The target is a DNA-packaging protein, with this sequence: MLEKVKKALRISNTAYDDEITDLIAAARDDLMIAGVLVEATTEVNPDPLITRAIVTYCKANFGYDNQEADRFHDAYVMLKQHLALSAEYRSPEVI

We start from this minibinder: ANRYSNEEVIAIFAKRVDLLERLKKEVGEDSGVAELARYVFGPAEDAADDLIILLRTIASSLEDYAAQVSDEDKIARFRDLKSRTEALL

Backbone model:
């Protein structure tokens, strides 16, 4: 996951690895809170939409002055809501 | 809460389709999926493939919801959203 996000952010060094790792964790937690089963795929068949949601979250929140942040945030919210509504991705109800 | 009525599901999908249609108009009505994907997700090697997957999954979910309801008005609304989603491909 880290290397895929770094490629999407056009980062080729390790200077931001801790920040990006924290953003990946935050995205996974936000998806889980929304009711997305982030473990819906296996390592053999990784899920492209969960991956895209995480990458898009990182694009919206990485850096300091991101003029595109609102657009990426809207795309993330769209992906999150879709995954939460899809039977394939929806977590069981929490009691 | 994570539970949605049929009306709420229709509203969520409608917002999604409306957003994608507005973004396509901003990019250009003659734009292809690759141009739209770069606008929605930003520049990335797999952005076009991921948008195609998203659009097909949205259309599939809309068909699934249409099959689960008996209200003809709601069926028509789900099918309209599905058709509009497929038009973005």
């Amino acid at each position: 996951m880290l290397e895929k996000v770094k490629k999407a952010l056009r980062i080729s060094n390790t200077a931001y690895d801790d920040e990006i790792t924290d953003l990946i964790a935050a995205a996974r937690d936000d998806l889980m809170i929304a009711g997305v089963l982030v473990e819906a795929t296996t390592e053999v068949n990784p899920d492209p939409l969960i991956t895209r949601a995480i990458v898009t979250y990182c694009k919206a929140n990485f850096g300091y002055d991101n003029q595109e942040a609102d657009r990426f945030h809207d795309a993330y919210v769209m992906l999150k809501q879709h995954l939460a509504l899809s039977a394939e991705y929806r977590s069981p109800e929490v009691i | 809460a994570n539970r949605y009525s049929n009306e709420e599901v229709i509203a969520i999908f409608a917002k999604r389709v409306d957003l994608l249609e507005r973004l396509k108009k901003e990019v250009g009505e003659d734009s292809g999926v690759a141009e739209l994907a770069r606008y929605v997700f930003g520049p990335a090697e797999d952005a076009a493939d991921d948008l195609i997957i998203l659009l097909r999954t949205i259309a599939s979910s809309l068909e699934d919801y249409a099959a689960q309801v008996s209200d003809e008005d709601k069926i028509a609304r789900f099918r309209d959203l599905k058709s509009r989603t497929e038009a973005l491909l």

Every structure and outcome here is predicted, and none rests on a binding measurement.

The first round makes the change P43W in a loop of the binder. The starting design has no reliable placement on the target, so we cannot say what Pro43 touches. Computed binding goes down. The tryptophan variant cannot be placed reliably either, which leaves no contacts to explain the drop. The starting design remains our baseline, the best design so far, on which the next change is made.

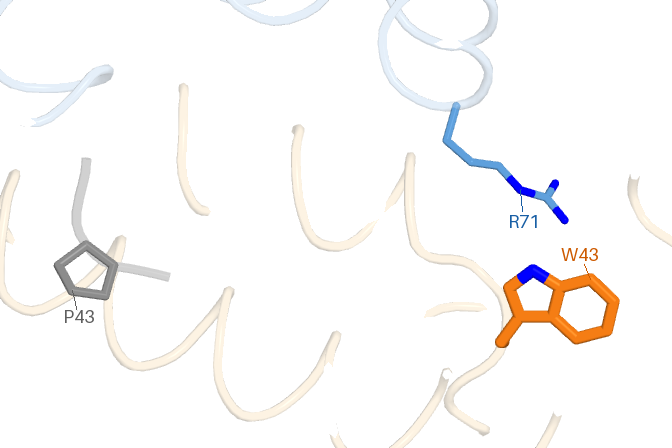
P43W near target Arg71, with the old binder laid onto the new pose, the old side chain gray, the new one orange and target residues blue. Dashes in these pictures mark polar contacts in a single prediction; the description keeps to bonds found in a majority of the models.

Round two tries R3L, at another loop position whose partners are unknown. Computed binding hardly moves. The pose is still uncertain, and we keep Arg3.

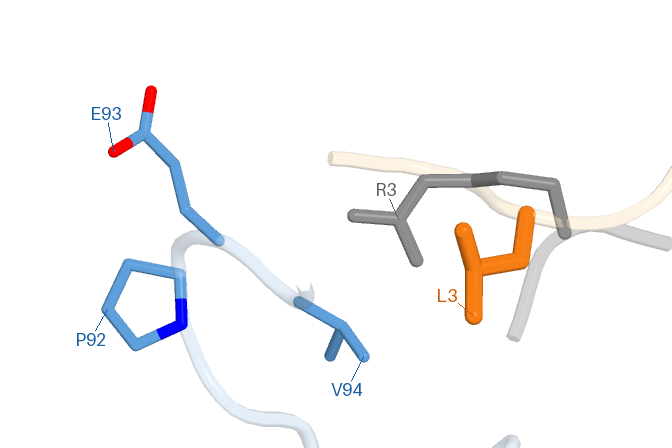
R3L, with target Pro92, Glu93 and Val94.

Next comes A44D, replacing a loop alanine that likewise has no contacts we can trust. This variant is expected to be a stronger binder, and it becomes the baseline. It takes up a defined pose, in which Asp44 forms salt bridges with the target's Arg52 and Lys59. A carboxylate can engage both positive side chains, as a methyl group cannot, and that probably helps fix the binder in place.

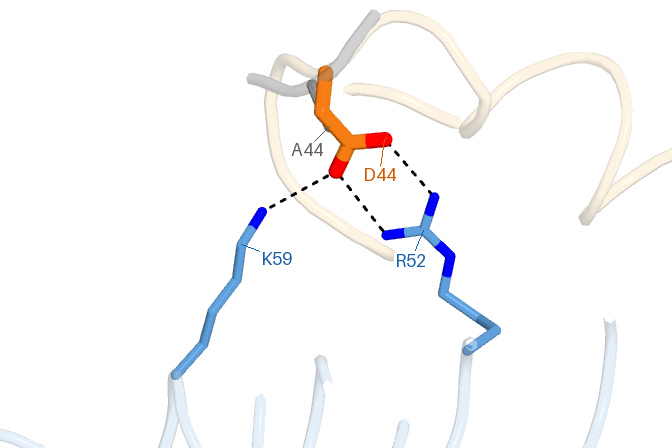
A44D, with target Arg52 and Lys59.

In round four, R3E reverses the charge of binder Arg3, which has no lasting contact with the target. Predicted binding stays about level. Glu3 finds no steady partner either, although elsewhere binder Leu54 now meets target Met78. Charge seems to matter little at this position, and the baseline stands.

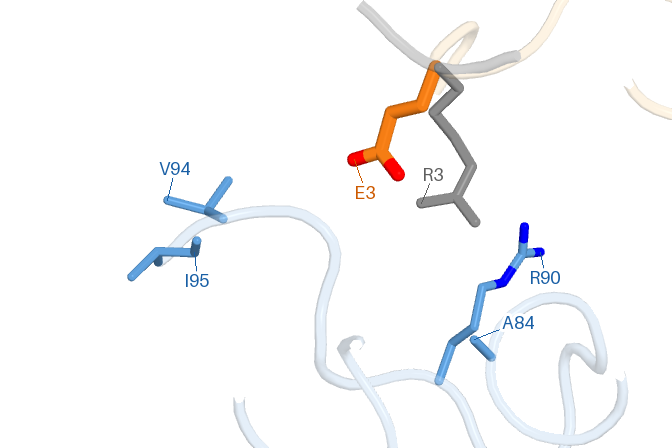
R3E, with target Ala84, Arg90, Val94 and Ile95.

We move to the binder's third helix for D50I. Asp50 lies against target Arg52 and forms a salt bridge with it. Computed binding falls, so the change is dropped. Ile50 still touches the arginine but cannot pair with its charge, which is the likely cost. The binder's Ile53 also loses target Pro48. Its Asp46 picks up a bridge to Arg52, and its Ile12 and Arg16 reach target Gln81, apparently without making up the difference.

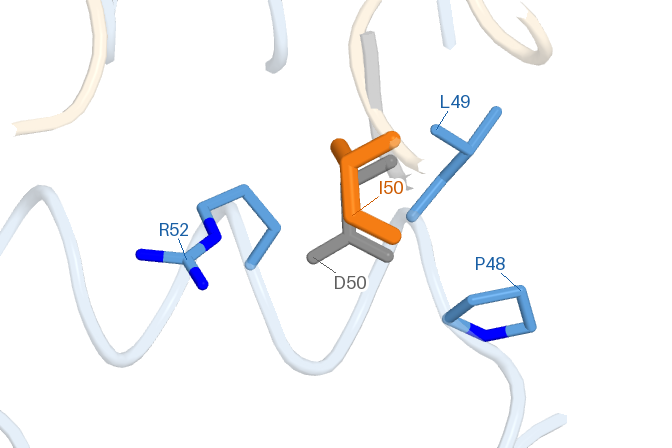
D50I, with target Pro48, Leu49 and Arg52.

Round six, D50L, replaces the same partner of target Arg52 with leucine. The result is expected to be a far weaker binder, and it no longer has a dependable pose. Both hydrophobic replacements remove the negative charge, suggesting that the acid matters here, though the contacts do not explain why leucine fares worse than isoleucine. Asp50 stays.

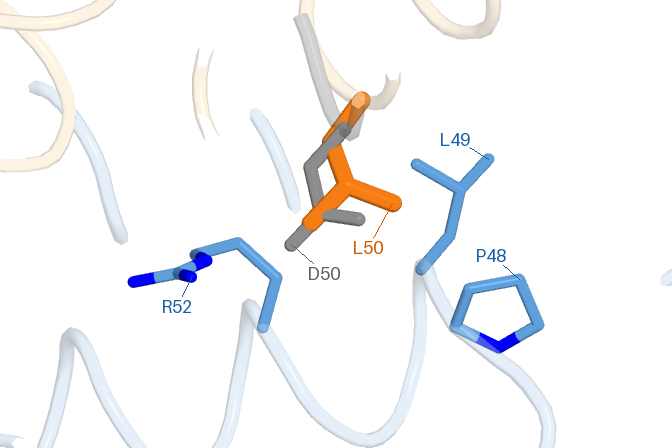
D50L, with target Pro48, Leu49 and Arg52.

Round seven combines F41D and L54H. Phe41, in the second helix, nestles against the target's Arg52, Ala75 and Leu79, while its backbone hydrogen-bonds to Lys59. Leu54, in the third, touches the target's Leu49, Leu79 and His82. Computed binding drops sharply, and neither change is kept. The variant cannot be positioned with any confidence. Putting polar groups against this largely hydrophobic surface is probably costly, but we cannot divide the blame between the two changes.

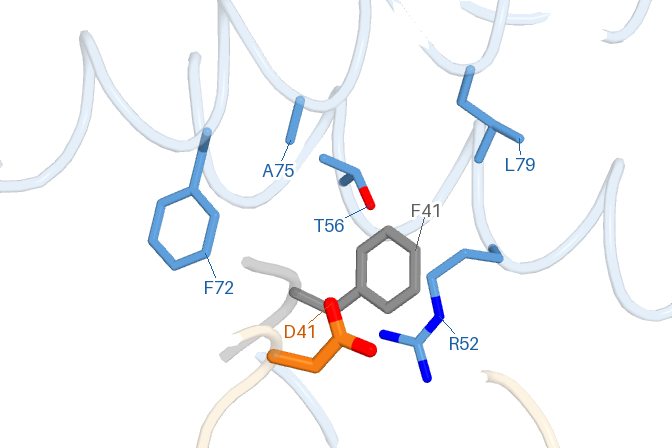
F41D, with target Arg52, Thr56, Phe72, Ala75 and Leu79.

With E45D, we shorten a loop glutamate that forms a salt bridge with target Lys7. There is little change in computed binding. Asp45 makes the same bridge, so either acid seems able to reach. The baseline keeps Glu45.

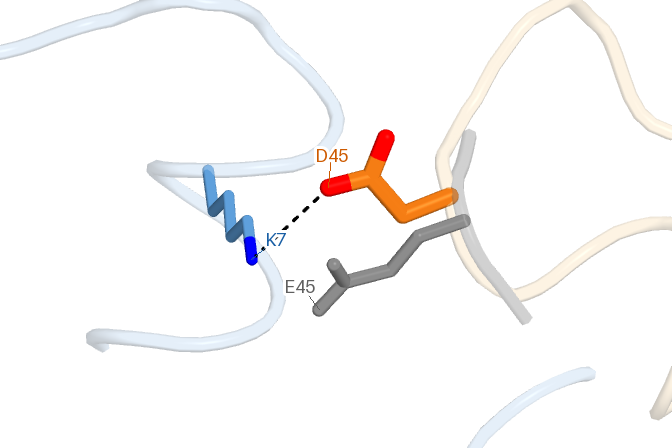
E45D, with target Lys7.

Round nine pairs Y39F in the second helix with I58M in the third. Tyr39 rests against target Arg71 and hydrogen-bonds to it through the backbone, while Ile58 contacts target His82. The pair is expected to bind about as well as the baseline and is not carried forward. Phe39 preserves both interactions, neither of which needs the hydroxyl. Met58 only grazes His82, at no evident cost in this combination.

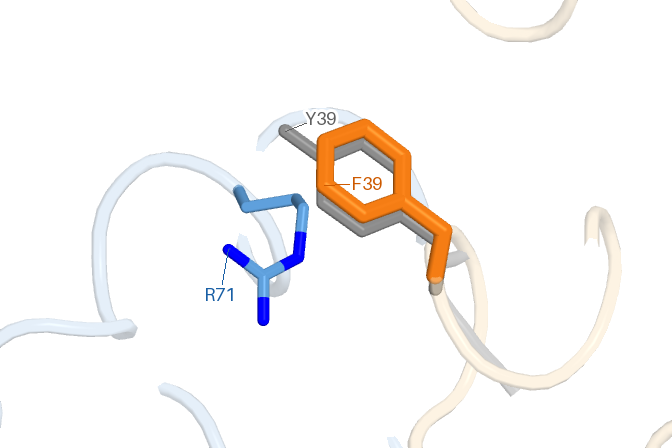
Y39F, with target Arg71.

Now consider F13Y in the first helix, where Phe13 just brushes target Leu85. Computed binding goes up by a large margin, giving us a new baseline. Tyr13 hydrogen-bonds to target His82 and sits against both His82 and Leu85. The added hydroxyl plausibly anchors the ring to the histidine and seats it better.

The surrounding contacts shift as well. The binder's Val9, Ile12 and Leu54 gain contact with the target's Leu85, Gln81 and Met78, respectively. Binder Arg16 lets go of His82, and binder Thr57 no longer presses against it.

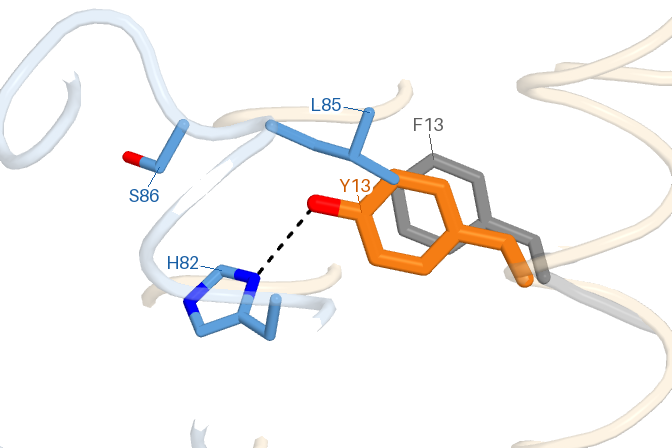
F13Y, with target His82, Leu85 and Ser86.

Round eleven is Y39N. In this baseline, Tyr39 holds target Arg71 through a backbone hydrogen bond. Predicted binding is essentially unchanged, even though Asn39 makes only glancing contact with the arginine. That interaction seems to contribute little, and we continue with Tyr39.

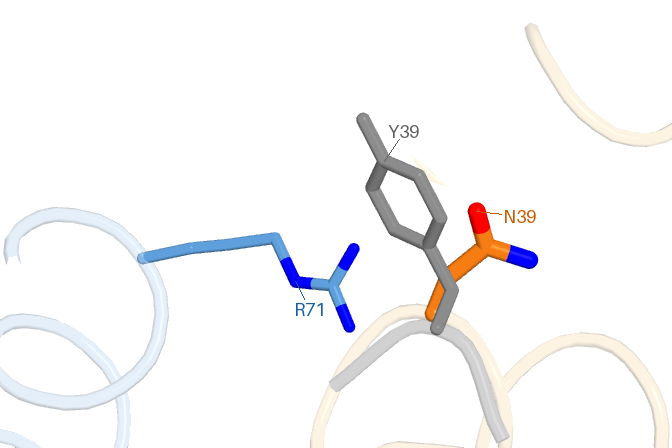
Y39N, with target Arg71.

At the binder's N-terminus, A1Q replaces an alanine that touches target Ile95. Computed binding holds steady. Gln1 skims target Glu93, and binder Arg3 gains a hydrogen bond to the backbone of target Ala34. These peripheral contacts appear easy to trade, and the change is set aside.

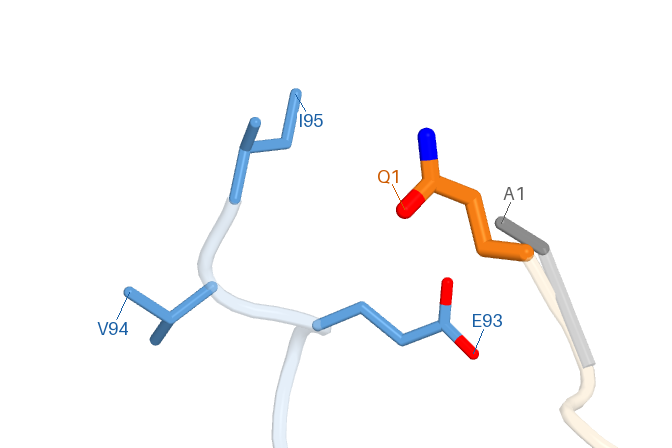
A1Q, with target Glu93, Val94 and Ile95.

Round thirteen tries E45D on the baseline that now carries Tyr13, where Glu45 still pairs with target Lys7. The variant is expected to be neither stronger nor weaker. The salt bridge again survives, which fits a loop that can accommodate either length of side chain. Glu45 remains.

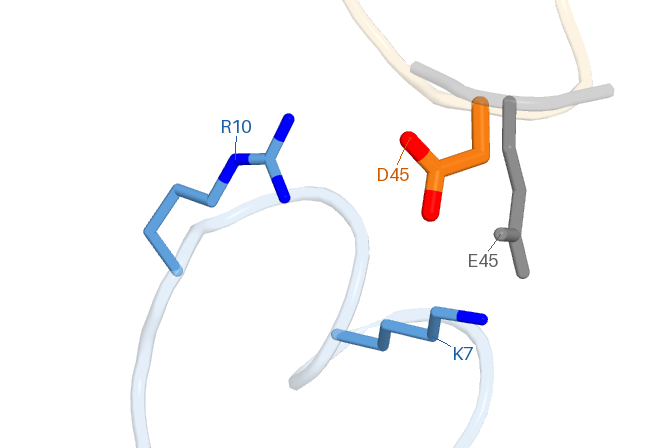
E45D, with target Lys7 and Arg10.

Back in the first helix, L20S changes a leucine that leans on target Met78. Computed binding goes down steeply, so Leu20 is retained. Ser20 has no persistent target contact. Binder Tyr13 also loses its close fit against target His82, and binder Leu54 parts from Met78. Serine is probably too small and polar to cover the methionine, and the loss seems to loosen nearby parts of the interface.

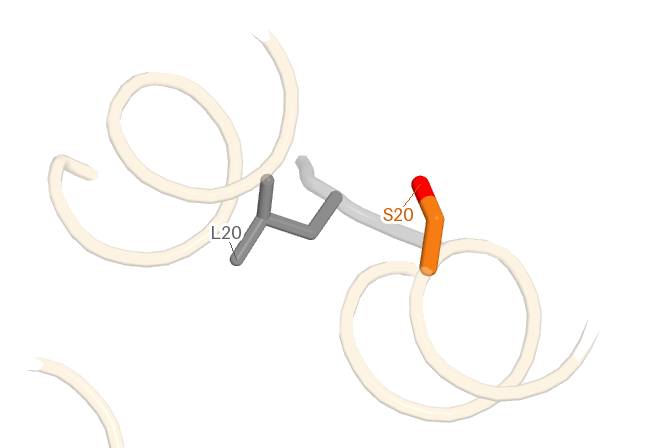
L20S, with the old binder laid onto the new pose and no target residue close enough to be drawn.

Round fifteen introduces two serines, A1S and T57S. Ala1 touches target Ile95, while Thr57, in the third helix, contacts target Leu49 and hydrogen-bonds to His82. Computed binding rises, and both changes enter the baseline. Ser1 only brushes target Glu93. Ser57 keeps the hydrogen bond and now lies against His82 instead of Leu49, while binder Leu54 loses target Met78. Removing threonine's methyl group may allow a better fit at the histidine, but neither change is tested alone.

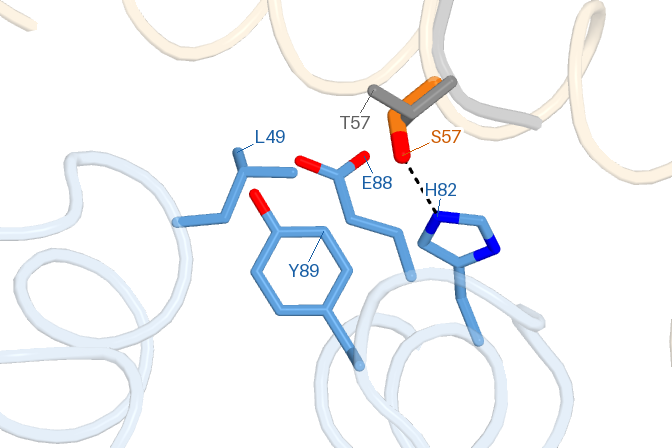
T57S, with target Leu49, His82, Glu88 and Tyr89.

Then we have Y13T together with L20I, both in the first helix. Tyr13 hydrogen-bonds to target His82 and contacts both it and Leu85, and Leu20 covers target Met78. This design is expected to be a weaker binder and is not kept. Thr13 scarcely reaches Leu85 and loses His82, whereas Ile20 still meets Met78. Elsewhere, binder Leu19 gains target Asp74, while the binder's Asp44 and Ser61 lose close contact with the target's Arg52 and Ser86, respectively. The missing tyrosine looks the likelier cause, although the isoleucine may contribute.

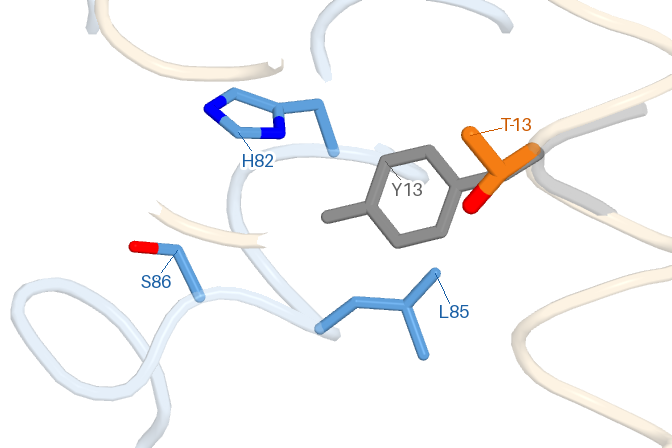
Y13T, with target His82, Leu85 and Ser86.

In round seventeen, R16A replaces a first-helix arginine that lies along target Met78 and hydrogen-bonds to Gln81. Computed binding goes up, and Ala16 joins the baseline. The alanine gives up the hydrogen bond but still touches Met78. Binder Leu19 now reaches the target's Asp74 and Met78, and binder Leu23 reaches Arg71. Removing the long, charged side chain may let this helix settle closer.

That apparently outweighs some losses. The binder's Asp44 and Ser61 fit less closely against the target's Arg52 and Ser86, and binder Tyr65 loses a hydrogen bond to target Arg90.

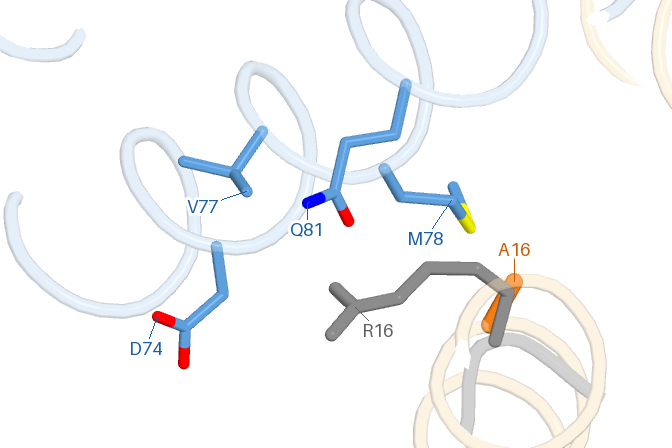
R16A, with target Asp74, Val77, Met78 and Gln81.

Further along that helix, R22V changes an arginine in faint contact with target Asp74. Predicted binding comes out about the same. Val22 has no stable partner, and the backbone of binder Pro43 loses its hydrogen bond to target Arg10. Position 22 seems to lie at the margin of the interface, and the baseline stays as it is.

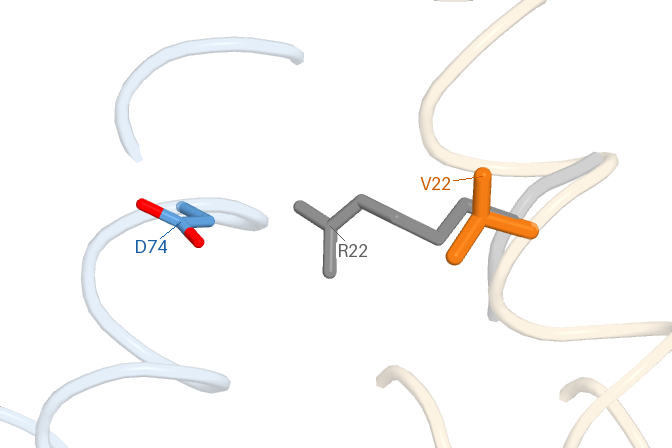
R22V, with target Asp74.

The best design overall is therefore the one from round seventeen, carrying A1S, F13Y, R16A, A44D and T57S. Its interface is confidently predicted, and it is expected to be a far stronger binder than the starting design.

Here is its sequence: SNRYSNEEVIAIYAKAVDLLERLKKEVGEDSGVAELARYVFGPDEDAADDLIILLRSIASSLEDYAAQVSDEDKIARFRDLKSRTEALL

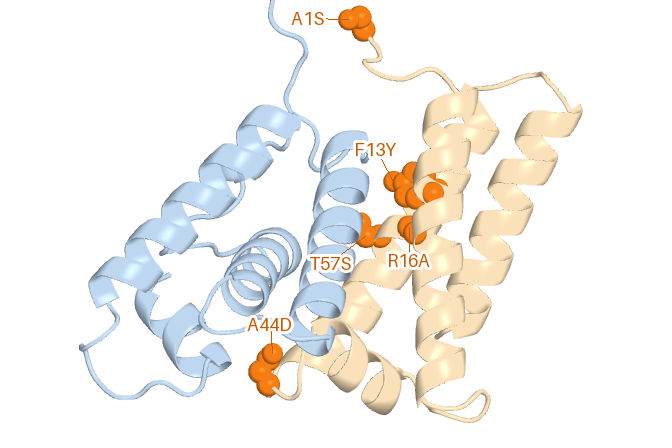
The whole final complex, with the target pale blue, the binder pale orange and the side chains that differ from the start as orange spheres.

So what does this target want from a binder? At its basic patch, the predictions favor acids: binder Asp44 bridging target Arg52 and Lys59, and binder Asp50 also pairing with Arg52. Opposite target Lys7, either aspartate or glutamate serves at position 45.

Across the target's Leu49, Ala75, Met78 and Leu79, they favor hydrophobic side chains, supplied by the binder's Leu20, Phe41 and Leu54, with the last two tested only together. A small alanine at position 16 does better than arginine. Around target His82, they favor side chains that combine a close fit with a hydrogen bond, above all binder Tyr13 and, less certainly, Ser57. Binder positions 3, 22 and 39 tolerate the replacements tried.

The predictions argue against hydrophobic residues at position 50, small or polar replacements in the hydrophobic contacts, and taking the tyrosine away from position 13. Tryptophan at position 43 is also disfavored, though no reliable pose tells us why.